The target is a limonene-1,2-epoxide hydrolase domain-containing protein from Actinomycetes.

Target sequence: MSAADEASVLDFFSCWETNEVDRMMTFFTPDAEYIDVPLPHREPGTEAIRAHIAGTLDGLTLKIETLHIGSTADGVILTERIDYIGVKGSDAPDVALPVMGVMEMQGGRIAVWRDYFDVGFLEAGLGISLR

Starting minibinder sequence: PSALERLKAKVKKLKNKSTEEKVDTLAKGGTALIMEAGKSFTVAMIVIAAFLMDEGLASPELLALVKKRLKIYRDEAEARKAAEQQ

Folding the sequences together gives this model.
């Protein structure tokens, strides 16, 4: 069970490079939440998740490098990643953002996805203020 | 052209504009990215920063001003959209 859920999460991460939004949505439960913990939170549900993913991939590129993946005894998936973020149409170098992710699984699908990252690191890498 | 393409083109023309003109243009472009193209506030700021860096115009000071103005323009645009749907 945990090994199958870990494989599913890794497959989901690989979809970020291929812009397959319809396929990406199959990894979520109908009432799933996707939370960027240090940023304003989206409304629950797959409509908000789809809008965010589509809007992100319309302007940005994402490549996700998973450094470590594991699961708790009760089946929560934990990841340590580097998310490489680029901007379509820009020559600016990608930002390599370290991220810790928590995925609560239900029936082989993601019910809650929380990402923890340093907003200051992202701001410095992009030369911007997000807060 | 898309909101993204329009913003990129406008950024190429900003070099000799006043700070206020830059801030106004960038915040309006960011609002269009959010309202027309469905981008989050964070994605819009990332795009703005990248396009400014491409033109050698990025600075922490300019981006802080843009962020402040974008919040205002985004909130105003959302209020107008909500009123139109009544």
């Amino acid at each position: 069970m945990s090994a199958a859920d870990e494989a599913s999460v890794l497959d989901f991460f690989s979809c970020w490079e291929t812009n397959e939004v319809d396929r990406m949505m199959t990894f979520f439960t109908p009432d799933a939440e996707y939370i960027d913990v240090p940023l304003p939170h989206r409304e629950p549900g797959t409509e908000a998740i789809r809008a965010h993913i589509a809007g992100t991939l319309d302007g940005l590129t994402l490549k996700i490098e998973t450094l470590h993946i594991g699961s708790t005894a009760d089946g929560v998936i934990l990841t340590e990643r580097i998310d490489y973020i680029g901007v379509k149409g820009s020559d600016a170098p990608d930002v390599a953002l370290p991220v810790m992710g928590v995925m609560e699984m239900q029936g082989g699908r993601i019910a809650v996805w929380r990402d923890y990252f340093d907003v200051g690191f992202l701001e410095a890498g992009l030369g911007i203020s997000l807060r | 052209p898309s909101a993204l393409e329009r913003l990129k083109a406008k950024v190429k023309k900003l070099k000799n504009k006043s700070t206020e003109e830059k801030v106004d243009t960038l915040a309006k472009g960011g609002t269009a990215l959010i309202m027309e193209a469905g981008k989050s506030f964070t994605v819009a700021m990332i795009v703005i920063a990248a396009f400014l860096m491409d033109e050698g115009l990025a600075s922490p000071e300019l981006l802080a001003l843009v962020k402040k103005r974008l919040k205002i323009y985004r909130d105003e645009a959302e209020a107008r959209k909500a009123a139109e749907q009544q």

Every structure and binding outcome here is a computed prediction, with no laboratory measurement behind it.

## Trial 1: G38A+F51L

Applied to this binder, G38A+F51L is predicted to be detrimental to binding. In the starting design, loop residue Gly38 grazes target Ala51 and Gly55, while Phe51 in helix 3 rests against target Ser90. The variant cannot be placed reliably on the target. Alanine may restrict the loop, or leucine may cover less surface than the ring, but the two effects cannot be separated.

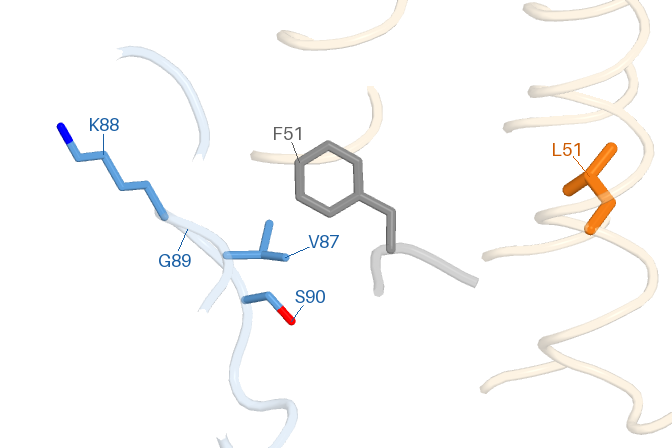
F51L, overlaid on the earlier pose near target Val87 to Ser90, with the old side chain gray, the new one orange and target residues blue. The close-ups each come from a single predicted structure, whose polar contacts are dashed; the text goes by what most predictions agree on, which may be fewer bonds.

## Trial 2: M53I

The M53I variant's affinity is estimated to be close to that of the running best. Met53 in helix 3 brushes target Ala92 and Leu126, and isoleucine keeps only the light touch on Leu126. This marginal contact seems to tolerate a shorter hydrophobic side chain. The substitution is not kept.

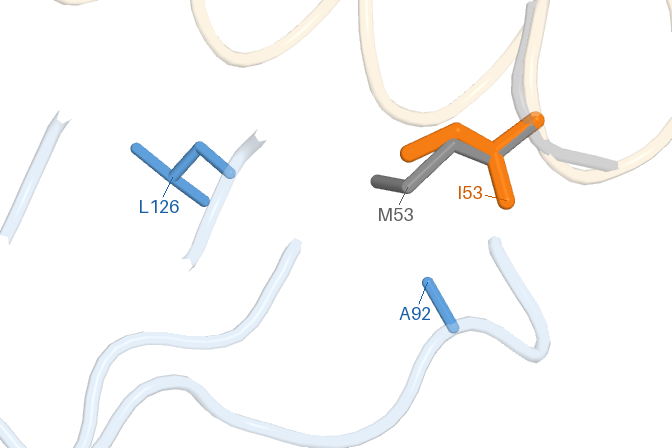
M53I beside target Ala92 and Leu126.

## Trial 3: L4F+L63F

For the L4F+L63F variant, the predicted strength of binding shrinks. Leu4 in helix 1 lies at the fringe of target Asp58 and Lys88, and Leu63 in helix 4 leans on target Ile128. With both rings present, no dependable complex emerges. Either could be too bulky for its place.

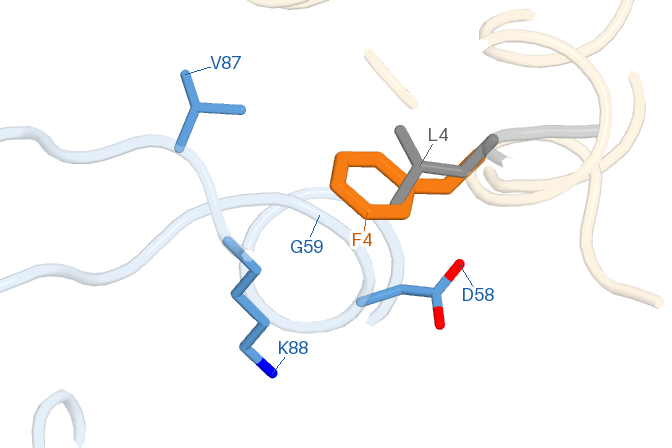
L4F near target Asp58, Gly59, Val87 and Lys88.

## Trial 4: V47Y+A50V

V47Y+A50V is predicted to harm binding. Both positions lie in helix 3, where Val47 lightly meets target Leu60 and Val87, and Ala50 sits against Val87. The variant's placement is uncertain. Enlarging two side chains that face the same target valine plausibly holds the helix away from the surface.

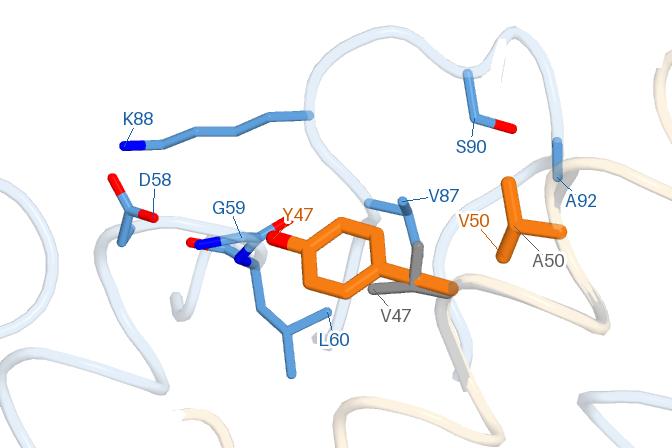
V47Y and A50V, overlaid on the earlier pose near target Leu60 and Val87.

## Trial 5: F51Q

The F51Q variant's affinity is estimated to be lower than that of the running best, and its binding mode is unresolved. This time the change at Phe51 stands alone. Glutamine could in principle hydrogen-bond to target Ser90, but the result suggests that the broad, flat ring is more useful there.

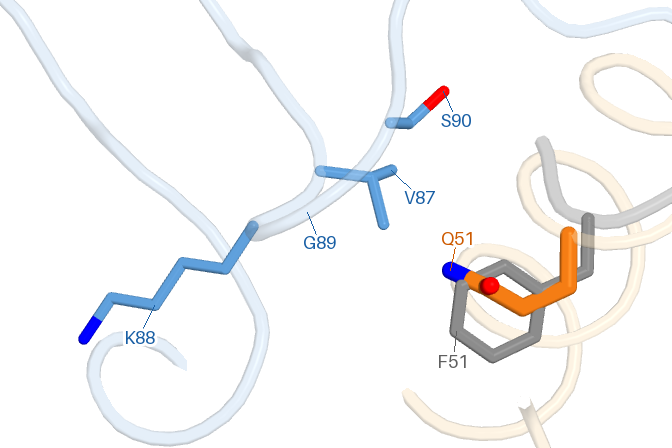
F51Q beside target Val87 to Ser90.

## Trial 6: K8T+D54W

With K8T+D54W, modelled binding weakens. Lys8 in helix 1 donates a hydrogen bond to the backbone of target Gly89. Asp54 in helix 3 nestles against target Ser90 and hydrogen-bonds to it and to the backbone of Asp91 and Ala92. The variant finds no convincing position. Threonine lacks lysine's reach and tryptophan cannot accept hydrogen bonds as a carboxylate does, so either could be responsible.

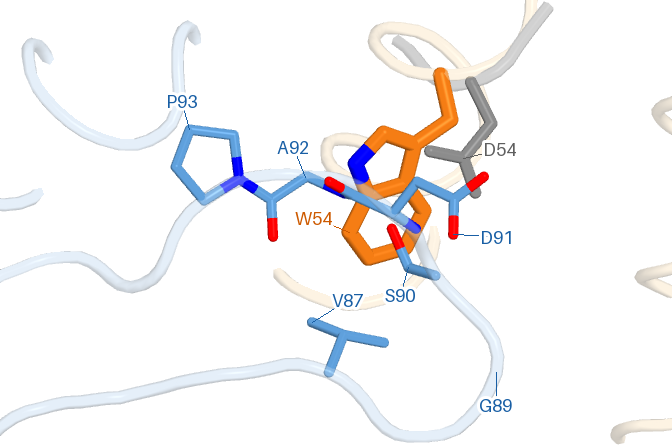
D54W, overlaid on the earlier pose near target Ser90, Asp91 and Ala92.

## Trial 7: M45Y+D54E

Applied to this binder, M45Y+D54E is predicted to be unfavorable for binding. Met45 in helix 3 only skims target Ile128 and Leu130. Tyrosine puts a rigid ring there, while glutamate moves the charge at position 54 one carbon further out. The modelled complex is too uncertain to show which matters.

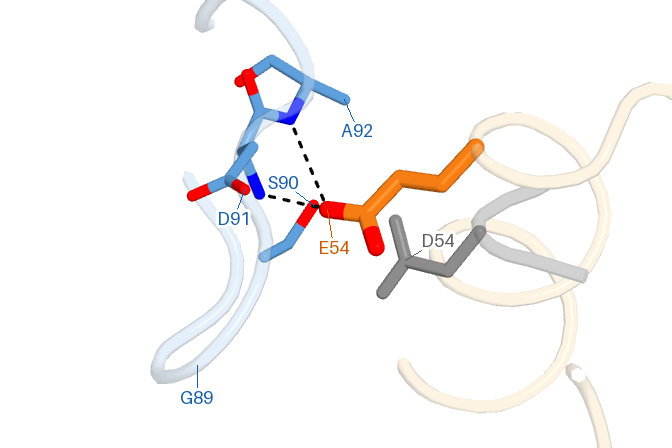
D54E beside target Gly89 to Ala92.

## Trial 8: F51N

The F51N variant's estimated affinity falls below that of the running best, again without a trustworthy pose. Asparagine, like glutamine, replaces the ring on target Ser90 with a polar amide. Together, the two single substitutions suggest that this site needs nonpolar coverage, even though the partner residue is polar.

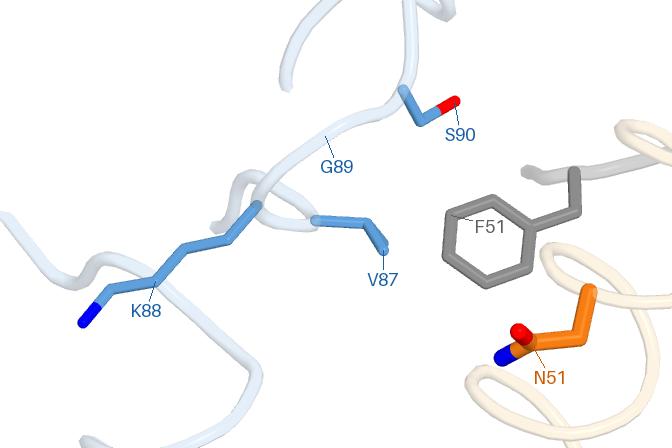
F51N beside target Val87 to Ser90.

## Trial 9: D54N

For the D54N variant, predicted binding declines, and no clear docking arrangement remains. Asparagine is almost the same size as aspartate but is neutral, with a hydrogen-bond donor in place of one acceptor. The target's Ser90 to Ala92 loop therefore seems to favor a carboxylate, which suits serine hydroxyls and backbone NH groups.

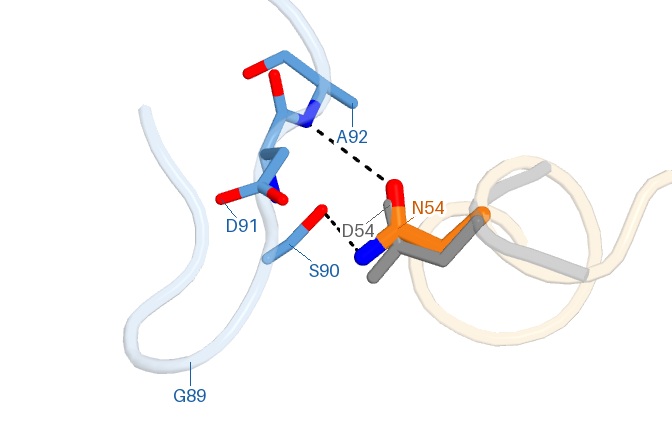
D54N beside target Gly89 to Ala92.

## Trial 10: K8S

K8S is predicted to be detrimental to binding, leaving the binder's position in doubt. Serine is probably too short to reproduce the hydrogen bond from Lys8 to the target Gly89 backbone, and it also removes a positive charge. The same limits apply to the threonine in trial 6.

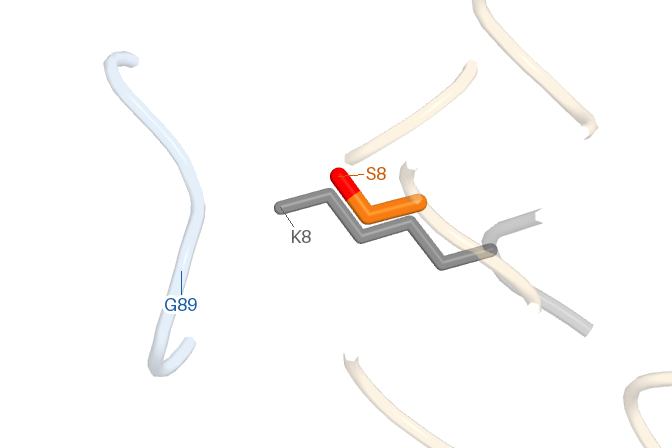
K8S near target Gly89.

## Trial 11: K39Y+L63Y

The K39Y+L63Y variant's affinity is estimated to be lower than that of the running best. Loop residue Lys39 lies against target Gly55 and forms a salt bridge with Asp58, which tyrosine cannot do. Position 63 again receives a ring opposite target Ile128. Without a reliable pose, the loss cannot be assigned to either site.

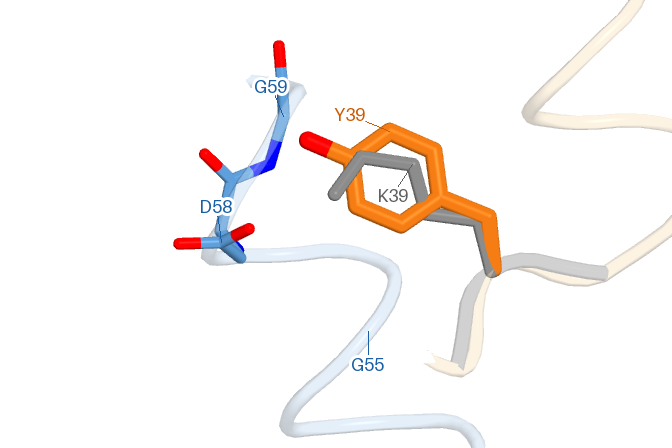
K39Y, overlaid on the earlier pose near target Gly55, Asp58 and Gly59.

## Trial 12: L4I+L63F

For L4I+L63F, the computed strength of binding drops, and the complex is poorly defined. The change at Leu4, near target Asp58 and Lys88, is now mild. Every variant with a ring at position 63 has fared worse, hinting at limited room beside target Ile128, although each also carries a second substitution.

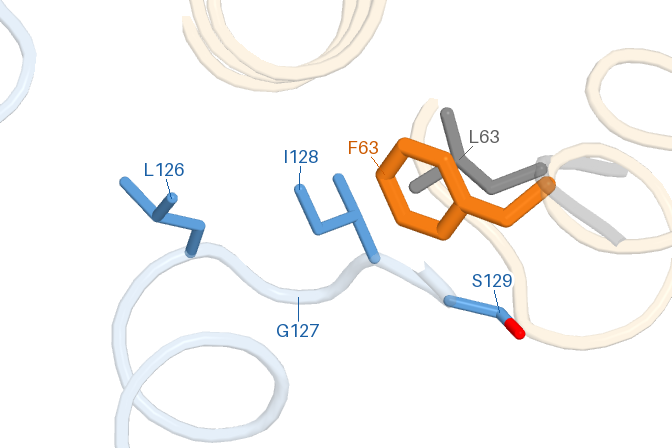
L63F, overlaid on the earlier pose near target Leu126 to Ser129.

## Trial 13: A32K+V43T

Applied to this binder, A32K+V43T is predicted to be neutral for binding. Position 32 in helix 2 has no lasting contact with the target as either alanine or lysine. In helix 3, Thr43 rests on target Leu60 just as Val43 does, presumably because the two share a branched shape. Neither substitution is carried forward.

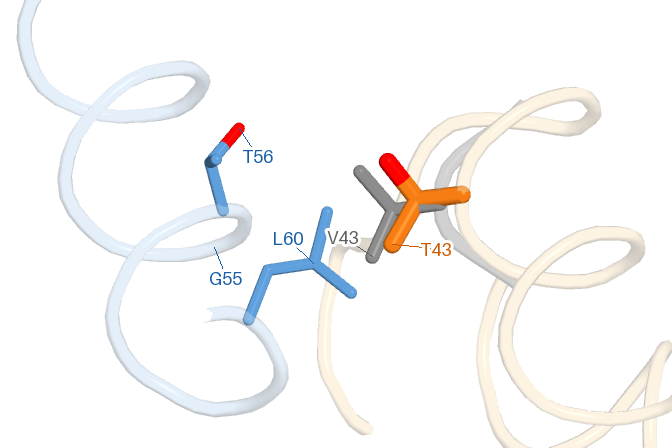
V43T beside target Gly55, Thr56 and Leu60.

## Trial 14: D54E+L63I

The D54E+L63I variant's estimated affinity is about level with that of the running best. Ile63 preserves the contact with target Ile128. Glu54 loses aspartate's hydrogen bonds and lies against target Asp91, close to a like charge.

Elsewhere, binder Lys39 gains a hydrogen bond to the target Asp58 backbone and binder Ile46 meets target Ile128, while contacts with target Gly55, Leu130 and Arg131 are lost. These shifts may offset one another. Glutamate is thus tolerable in this pairing, which casts some suspicion on M45Y in trial 7. The starting design remains the running best.

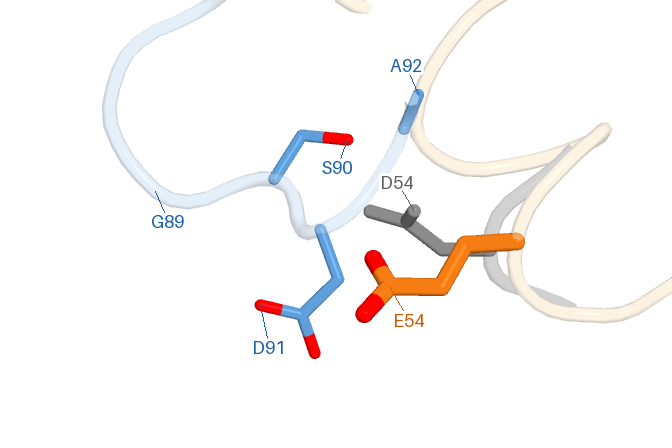
D54E beside target Gly89 to Ala92.

## Trial 15: M45Q

For the M45Q variant, predicted binding weakens, and no credible pose is found. The slight contacts of Met45 with target Ile128 and Leu130 do not readily explain this. A flexible, nonpolar side chain may suit that greasy edge, or the binder's own fold, better than glutamine or tyrosine does.

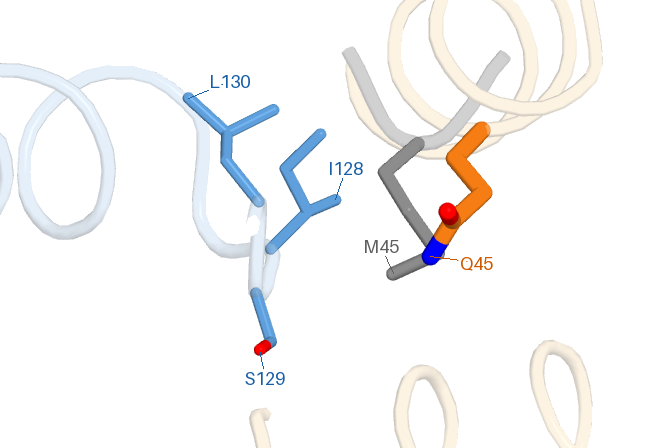
M45Q near target Ile128, Ser129 and Leu130.

## Trial 16: K39M

K39M is predicted to be highly beneficial for binding. Methionine gives up lysine's salt bridge to target Asp58 and its contact with Gly55, and instead lies against Asp58 and Gly59. Binder Leu4 now settles on target Lys88, Val43 on Gly59 and Ile46 on Ile128. Meanwhile, binder Thr42 leaves target Leu130, Leu63 leaves Ile128, and Lys67 loses its hydrogen bond to the Arg131 backbone.

An exposed salt bridge often contributes little, because water already satisfies both charges. A slender, neutral side chain may let the binder seat more closely around target Gly59. This variant becomes the running best.

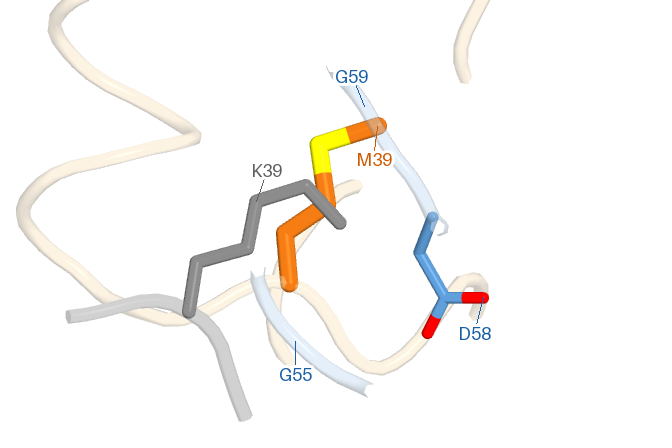
K39M beside target Gly55, Asp58 and Gly59.

## Trial 17: A37G+M39Q

The A37G+M39Q variant's affinity is estimated to be higher than that of the running best. Position 37 in helix 2 only grazes target Asp58, before and after. Gln39 stays against Asp58 and adds a hydrogen bond to it, but no longer covers Gly59. Binder Val43 also leaves target Gly59, and Met53 leaves Gly127.

Glutamine remains slender and neutral while offering a donor to the carboxylate. That may explain the gain, though glycine could also help by relaxing the end of the helix. Both substitutions are kept.

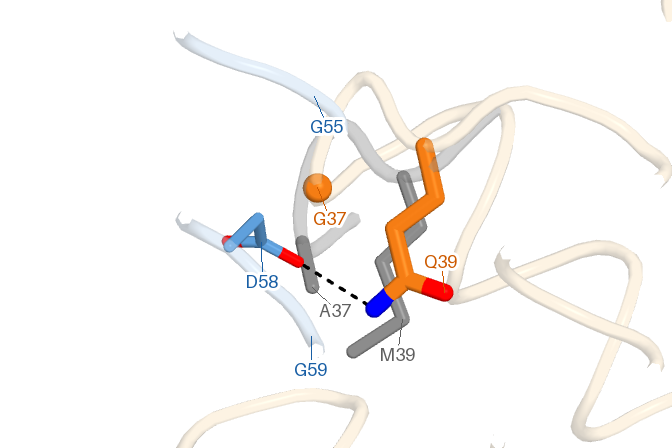
A37G and M39Q beside target Gly55, Asp58 and Gly59.

## What the target wants

The best design overall carries A37G+K39Q relative to the start. It is predicted to bind far better, with a confidently modelled interface.

Final sequence: PSALERLKAKVKKLKNKSTEEKVDTLAKGGTALIMEGGQSFTVAMIVIAAFLMDEGLASPELLALVKKRLKIYRDEAEARKAAEQQ

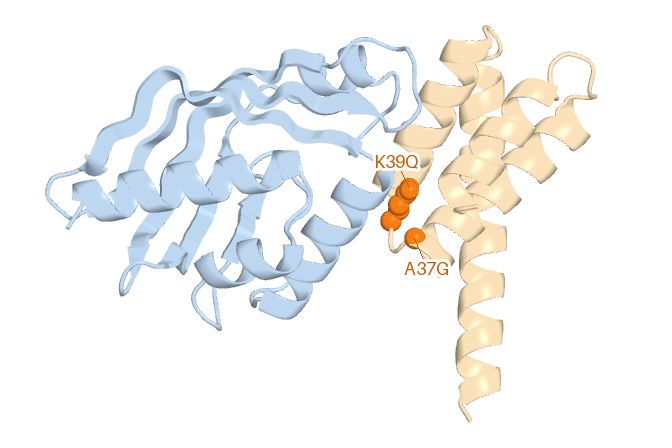
The final complex, with the target pale blue, the binder pale orange and side chains that differ from the start as orange spheres.

The predictions favor a slender, uncharged side chain at binder position 39, facing target Asp58. Methionine gives the large gain, and glutamine together with Gly37 improves on it.

They also favor a compact, mostly hydrophobic face on helix 3. Val43 meets target Leu60, Ile46 spans Leu60, Leu126 and Ile128, Val47 covers Gly59 and Val87, and Ala50 sits on Val87. Along the target's Lys88 to Asp91 loop, the preferred arrangement has Leu4 against Lys88, the long Lys8 reaching the Gly89 backbone, and the Phe51 ring over Gly89 and Ser90. A carboxylate at position 54 completes it, with aspartate bonding to Ser90 and the Asp91 backbone despite the nearby like charge.

The predictions argue against shortening Lys8, neutralizing Asp54, or placing a polar amide at position 45 or 51. Added bulk at positions 47 and 50 and rings at position 63 also look unfavorable, though that evidence comes only from paired substitutions.